# Designing a minibinder against a bacterial four helix bundle protein

A lone tryptophan sat at one edge of the binding site on the target, a bacterial four helix bundle protein. Beyond it ran a strip of hydrophobic helical surface bordered by charged residues.

Target sequence: MKSETESRKDDLVQSIGELAKEVQRLARVAVQLYSAEVETILKAQSRDSRRIERCLDGMLDFCFDDGALVLYKKLCRYYYDIDPEATVSYVHAYREMWDERKPDKGSLDGEPRHKPDKRDKLPPKTKGATKGPKGS

Starting minibinder, 64 residues: MLSKKERRKELLREEPPKELRKEFRRAIKLLESNEPISDEQYAEFTDVRARFKEYLEAKKRALQ

The predicted pose of the binder on its target:
């Protein structure tokens, strides 16, 4: 028979685990809702920037979830043809909020690289398809 | 009315601090290890849980 102290600690473990599961479930619900909106936008070929950006703003909060990130990128690809400047700002917003691994500053210069090859790394789908300035 | 940039800034402020997310993940790892939890750790993790639950409730409201 467990002591009262051990029972309280077991309740904490269970509660933290339940909370973690609930966060994941909320993200799945959000993915379903935003998937429908993204599909509607793409099907209608909407050029309504306010509608598109409202959708991107909402999805951004859930981009810790792989499904939400897929939707976010999909809508960004579509939106780039309409407003590339705004789309770039949404790429930066994602990186600021969720991607902490890669400060693109020279700060990494002072640290030795522990990874010798790019073979060790999954091929990143690099920096969006920004083109350099075009001559004419 | 707030600009898009200012609205995005407000949303970032409502995100859990990086530290809170780190502490929650740390709590998960420690609890999965099956090591005994001291009374001090119990109080600490109870506080982390409460703060993370408030964050989750704010996210639910934003989704509605």
């Amino acid at each position: 028979m467990k002591s009262e102290t051990e029972s309280r600690k077991d309740d904490l473990v269970q509660s933290i685990g339940e909370l973690a599961k609930e966060v994941q479930r909320l993200a799945r619900v959000a993915v379903q809702l935003y998937s429908a909106e993204v599909e509607t936008i793409l099907k209608a070929q909407s050029r309504d920037s306010r509608r598109i950006e409202r959708c991107l703003d909402g999805m951004l909060d859930f981009c810790f979830d792989d499904g939400a990130l897929v939707l976010y990128k999909k809508l960004c690809r579509y939106y780039y043809d309409i407003d590339p400047e705004a789309t770039v700002s949404y790429v930066h917003a994602y990186r600021e909020m969720w991607d902490e691994r890669k400060p693109d500053k020279g700060s990494l210069d002072g640290e030795p690289r522990h990874k010798p090859d790019k073979r060790d790394k999954l091929p990143p789908k690099t920096k969006g398809a920004t083109k350099g300035p075009k001559g004419s | 009315m707030l600009s898009k940039k200012e609205r995005r800034k407000e949303l970032l402020r409502e995100e859990p601090p990086k530290e809170l997310r780190k502490e929650f993940r740390r709590a998960i790892k420690l609890l999965e290890s099956n090591e005994p939890i001291s009374d001090e750790q119990y109080a600490e993790f109870t506080d982390v849980r409460a703060r993370f639950k408030e964050y989750l409730e704010a996210k639910k409201r934003a989704l509605q």

All structures and outcomes here were computed rather than measured, with each change in binding reflecting how a structure prediction model rated the interface.

At the start, the binder's second helix laid F24, I28 and L31 around target I16, and R21 against the tryptophan, W98. Its third helix followed the target from R8 to Y34. A script chose the swaps, making each variant from the best design so far.

1. K18R and A27G changed the binder's second helix, where K18 had no stable target contact and A27 only grazed target I16. The variant underperformed in silico. It could not be placed reliably on the target. Glycine may have loosened the helix, but the two swaps were not separated.

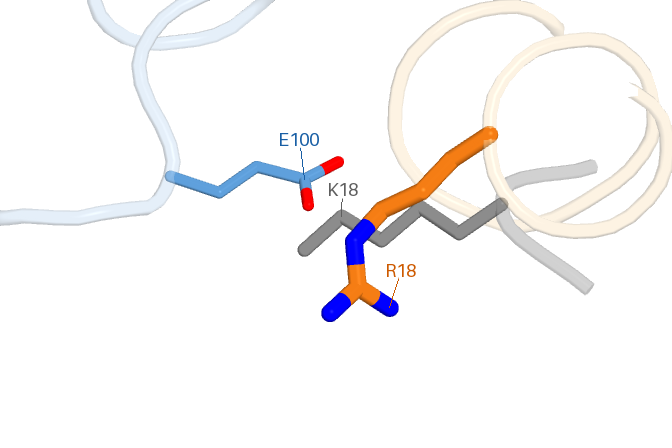
K18R near target E100, overlaid on the earlier pose, with the old side chain gray, the new one orange and the target blue. These views use one predicted model apiece and draw its polar contacts as dashes; the text follows the consensus of the predictions, so the two can differ.

2. F24Y added a hydroxyl to a binder ring that rested on target I16, L19 and A20. The swap was predicted to be harmful. No dependable binding arrangement emerged, possibly because this greasy patch offered the hydroxyl no partner.

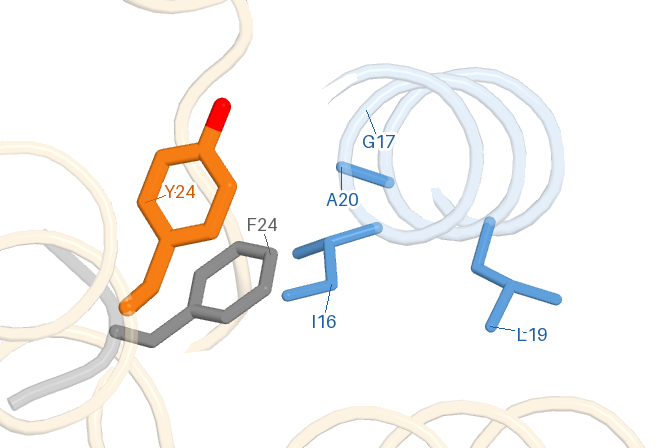
F24Y beside target I16, G17, L19 and A20.

3. Y42K and K53Y altered the binder's third helix, where Y42 lay against target R8, K9 and L12, and K53 against L19. This was a far poorer predicted binder, with an uncertain placement. Trading a ring for a positive charge beside two basic target residues was a plausible cause, though K53Y could have contributed.

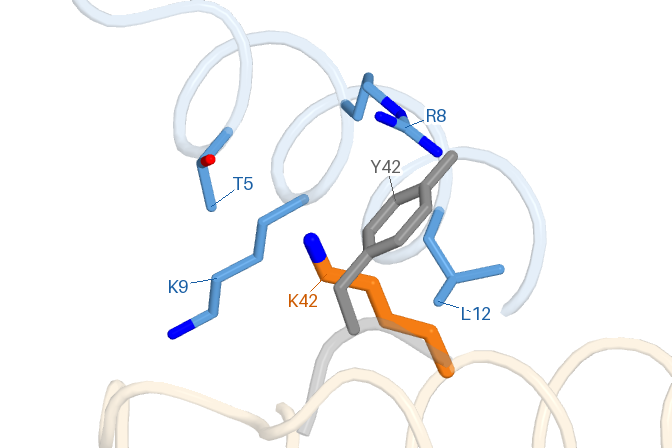
Y42K with target T5, R8, K9 and L12.

4. R8W put tryptophan in the binder's first helix, replacing an arginine with no lasting target contact. The calculation disfavored it. The binder's position became uncertain, leaving no contacts to explain why.

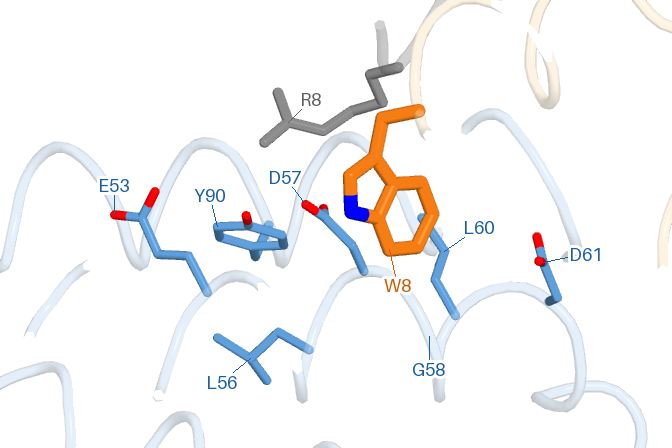
R8W overlaid on the earlier pose, near target E53, D57, L60 and D61.

5. I37K changed a binder loop residue that leaned on target K9 and hydrogen-bonded to it through the backbone. The modelled interface deteriorated. No clear pose was found, and repulsion between the two lysines was a possible reason.

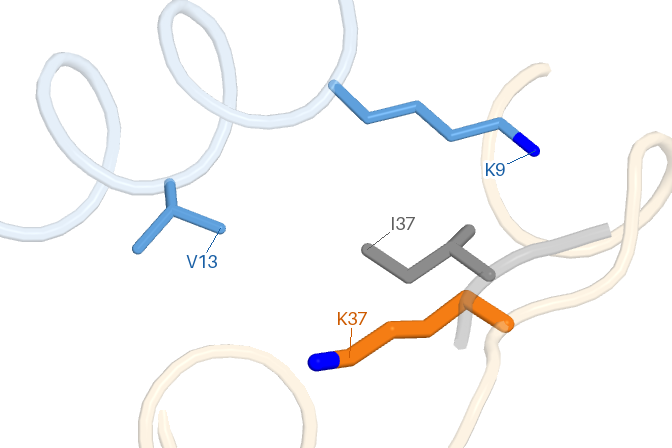
I37K overlaid on the earlier pose, near target K9 and V13.

6. E15Q and K59L removed two binder charges near target D61: E15 had sat close to that like charge, while K59 had formed a salt bridge with it. The variant was a far better predicted binder, and both swaps were carried forward. The pose shifted, with L59 nestling against target D61, F62 and F64, and Q15 making no stable contact. Binder K5 and R8 reached target D57, R8 also met target L60, and binder E57 no longer sat near the like charge of target E22, though binder L31 left target I16. Reduced repulsion and new hydrophobic packing probably both helped, but neither swap was tested alone.

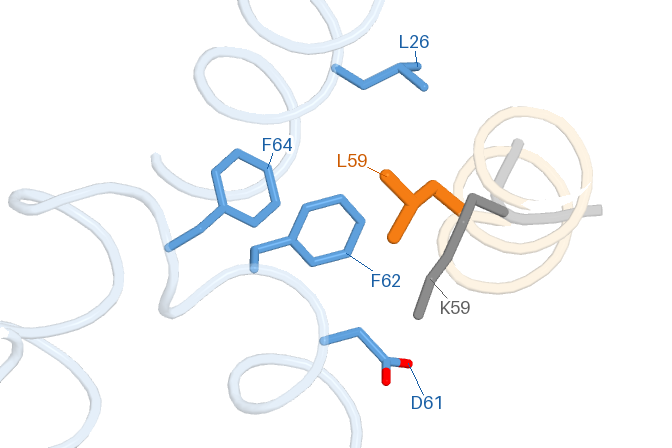
K59L with target L26, D61, F62 and F64.

7. K18R came next, on its own. Binder K18 now hydrogen-bonded to the backbone of target R95, E96, M97 and D99, and lay along M97 through E100. The swap was predicted to be harmless but was not kept. Arginine touched only W98 and E100, suggesting that those hydrogen bonds were dispensable.

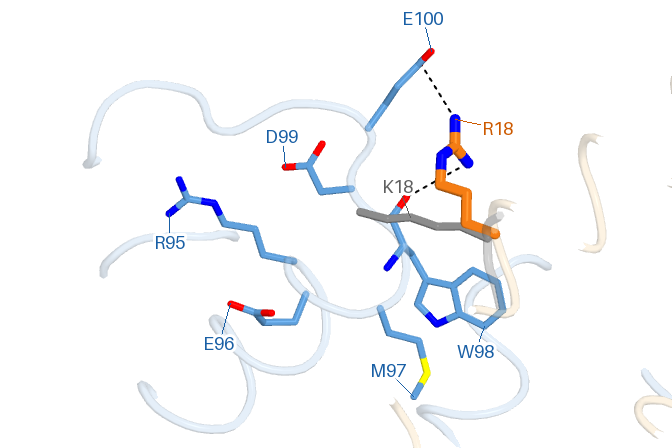
K18R beside target R95 through E100.

8. K4R and K18N replaced two binder lysines. K4 had hydrogen-bonded to target Y34 and touched G58, while K18 had held the stretch around W98. The calculation favored neither version, so the lysines stayed. R4 met target D57 and G58, and N18 touched W98 and bonded to its backbone, perhaps offsetting contacts lost here and elsewhere.

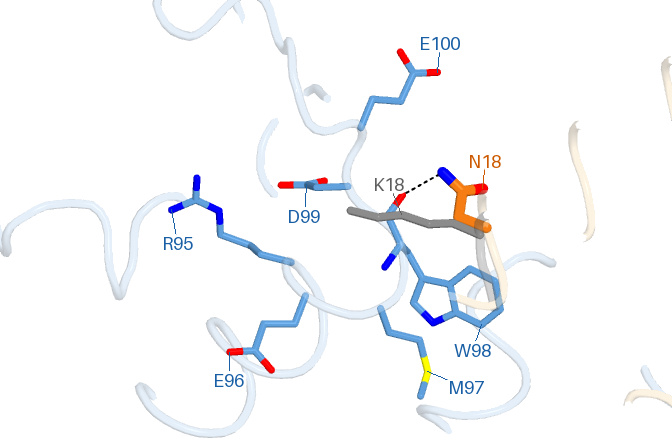
K18N beside target R95 through E100.

9. R49A trimmed a binder arginine in the third helix that touched target L12 and I16 and hydrogen-bonded to S15. The modelled interface held steady, and the swap was not adopted. Alanine retained only the I16 contact, so the long side chain apparently added little overall.

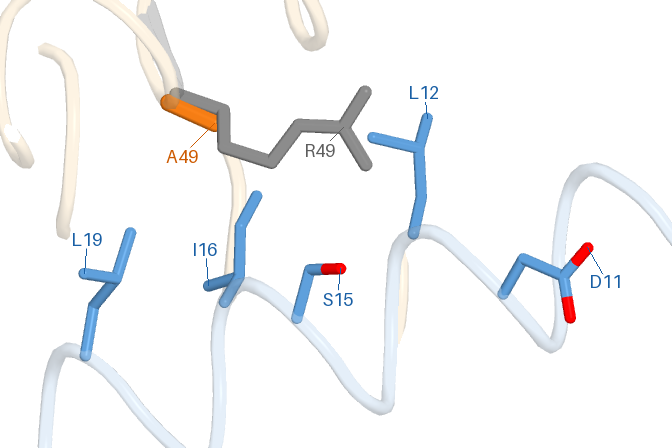
R49A with target L12, S15 and I16.

10. R26K and E35L changed a binder helix residue without a regular target partner and a loop residue whose backbone bonded to target K9. The pair underperformed in silico. That bond survived and K26 remained unengaged, but binder K5 lost a salt bridge to target E53, and binder F45 left target L12. The cost may therefore have been indirect.

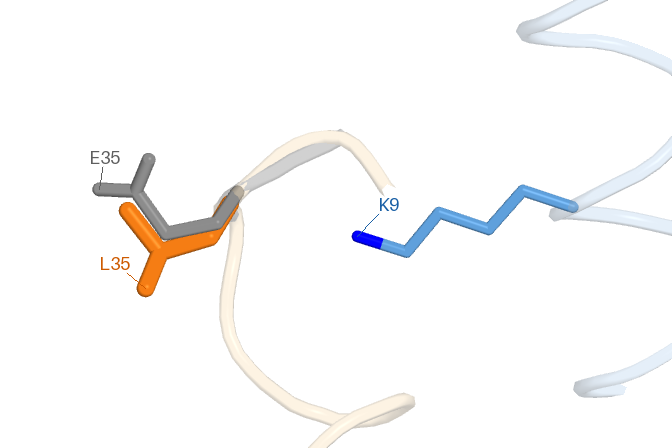
E35L beside target K9.

11. I37T put a smaller, more polar residue where the binder's isoleucine rested on target K9. It was predicted to be harmful. Threonine only brushed K9. Together with I37K, this suggested a need for hydrophobic bulk against the target lysine's carbon chain.

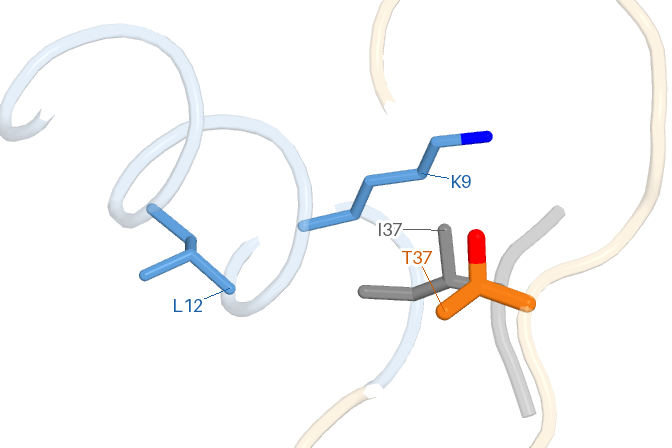
I37T with target K9 and L12.

12. K18Y and K53F gave the binder rings in place of lysines touching the target's W98 region and L19, respectively. The variant performed about equally in silico and was set aside. Y18 kept the packing and the backbone bond to target M97, while F53 still met L19. Tolerance of a ring at 53 hinted that Y42K had been the larger problem in variant 3.

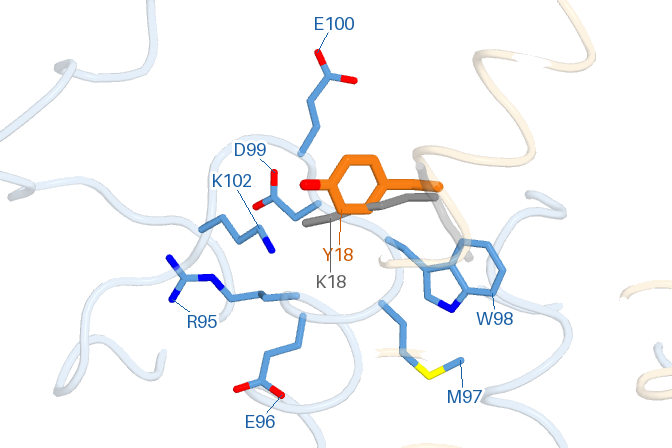
K18Y with target R95 through E100, and K102.

13. K4M and K22Y replaced binder lysines that contacted target Y34 and G58, and target E100, respectively. The result was a poorer predicted binder. M4 touched target D57, Y22 found no stable partner, and binder K18 lost its bonds to target R95 and E96. Removing positive charge near acidic target residues may have hurt at either position.

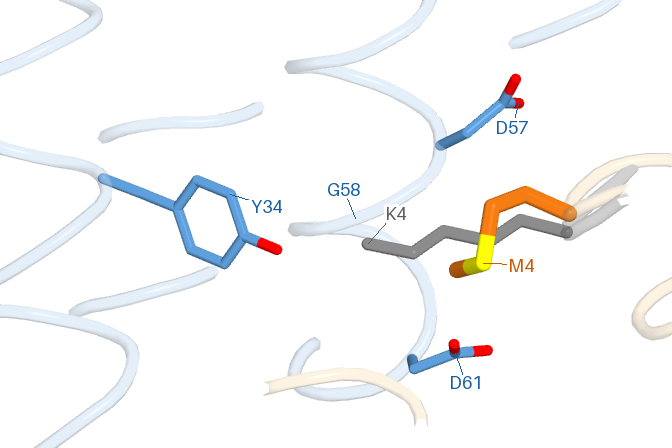
K4M with target Y34, D57, G58 and D61.

14. K22F changed only the binder lysine lying against target E100. The modelled interface deteriorated sharply. Phenylalanine made no lasting contact, binder K5 lost target E53 and D57, and binder K18 lost its bond to R95. Like tyrosine before it, the ring seemed a poor substitute for a flexible positive side chain beside glutamate.

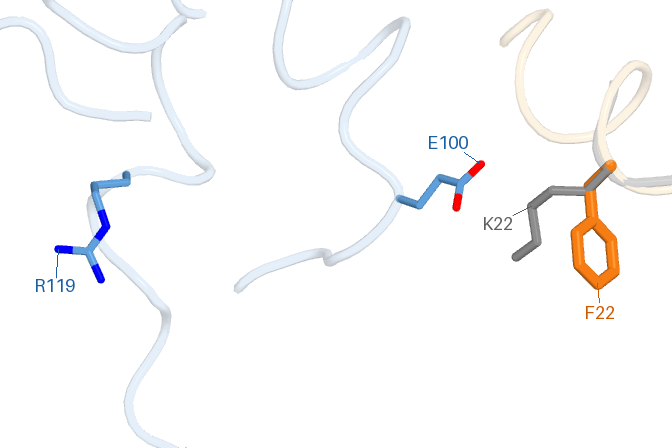
K22F with target E100 and R119.

15. R21H placed histidine in the binder's second helix, where arginine lay against target F64 and W98. The swap was predicted to be helpful and joined the best design so far. Histidine kept both partners, while binder K60 gained a salt bridge to target E22 and binder L63 left target L26. A compact ring may have fitted the two aromatics better.

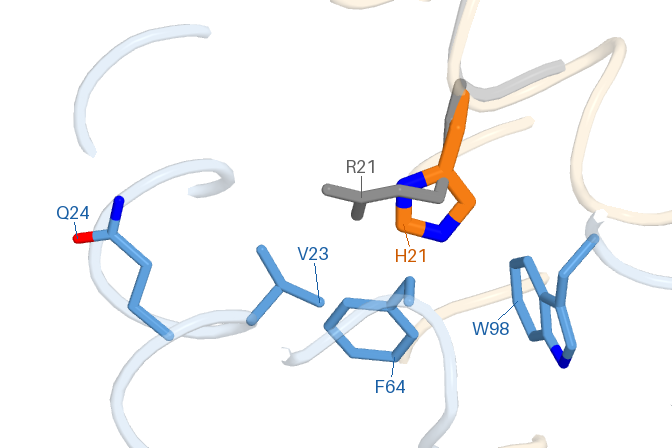
R21H with target V23, Q24, F64 and W98.

16. K18R was tried again with H21 present, replacing the binder lysine that still held target R95 through E100. The calculation was indifferent, and lysine stayed. Arginine bonded to the backbone of E96 and D99 and touched W98 through E100, further evidence of an accommodating position.

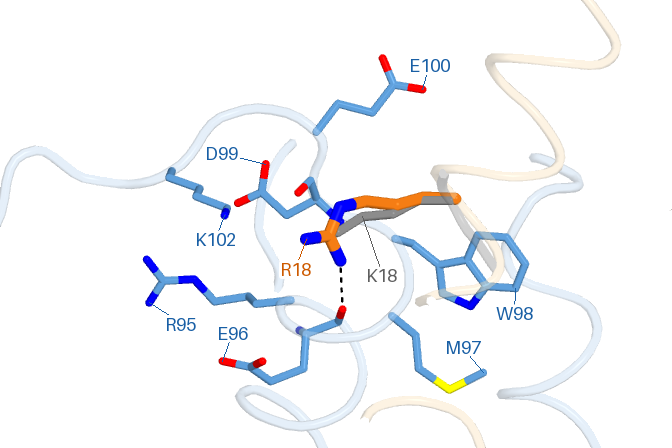
K18R with target R95 through E100, and K102.

17. D39L and F52Y altered the binder's third helix, where D39 formed a salt bridge with target R8 and F52 covered target L19 and V23. The calculation disfavored the pair. L39 had no stable partner, and although Y52 kept its contacts, binder F24 and F45 lost target L19 and L12, respectively. Either the missing polar link or a hydroxyl on the hydrophobic strip could have been responsible.

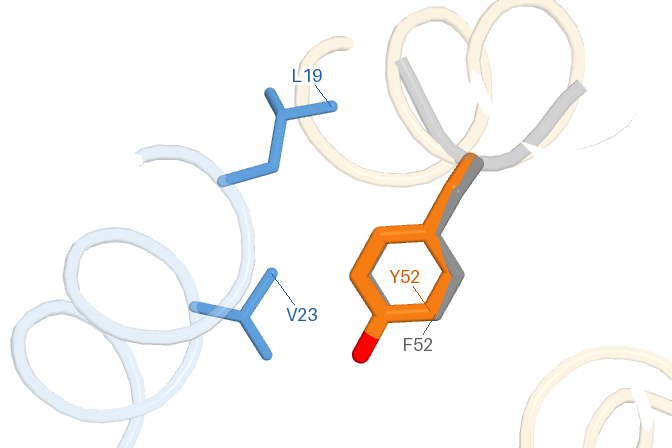
F52Y beside target L19 and V23.

18. D39N neutralized the binder aspartate paired with target R8. It was predicted to be harmless but was not carried forward. Asparagine hydrogen-bonded to R8, suggesting that a neutral polar partner could stand in for the salt bridge.

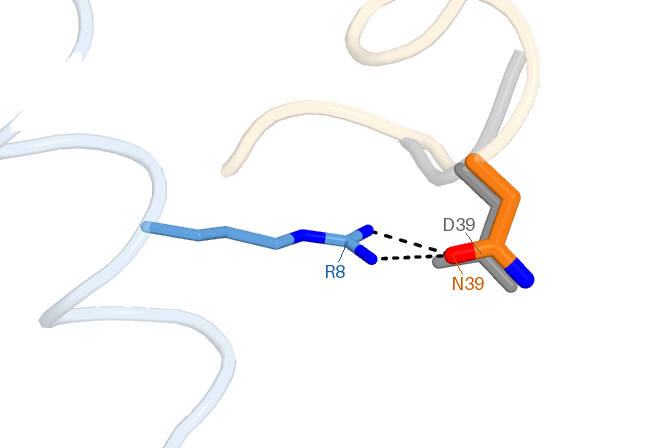
D39N beside target R8.

The best design overall was variant 15, carrying E15Q, R21H and K59L. It far outperformed the start in silico, and its interface was predicted with confidence.

Final sequence: MLSKKERRKELLREQPPKELHKEFRRAIKLLESNEPISDEQYAEFTDVRARFKEYLEALKRALQ

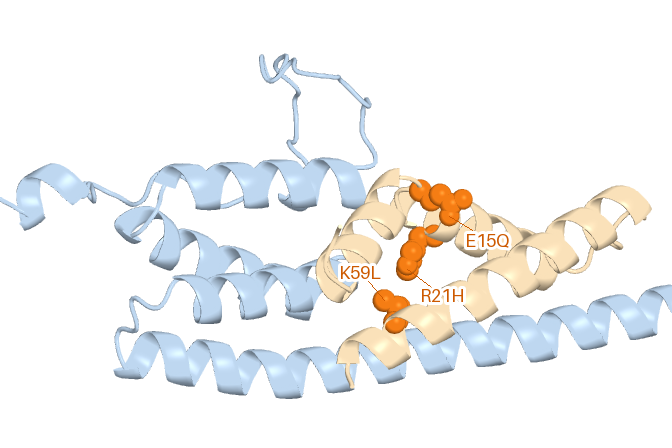
The final complex, with the target pale blue, the binder pale orange and side chains that differ from the start as orange spheres.

The predictions favored a binder that covered the target's hydrophobic strip, from L12 to A30, using F24, I28, L31, Y42, F45, F52, L56 and L63. Against the target's aromatic F62, F64 and W98, they preferred histidine at binder position 21 and leucine at 59, the latter tested only alongside a neutral glutamine at 15. At the edges, they favored binder I37 against target K9 and binder K22 beside target E100. Binder position 39 accepted aspartate or asparagine opposite target R8, while 18 tolerated varied side chains and 49 tolerated alanine.

The binder changes to avoid, according to the calculation, were an added hydroxyl at 24, a polar or positive residue at 37, an aromatic ring at 22 and tryptophan at 8. Lysine at 42, glycine at 27 and tyrosine at 52 were also suspect, although each was tried only with a second swap.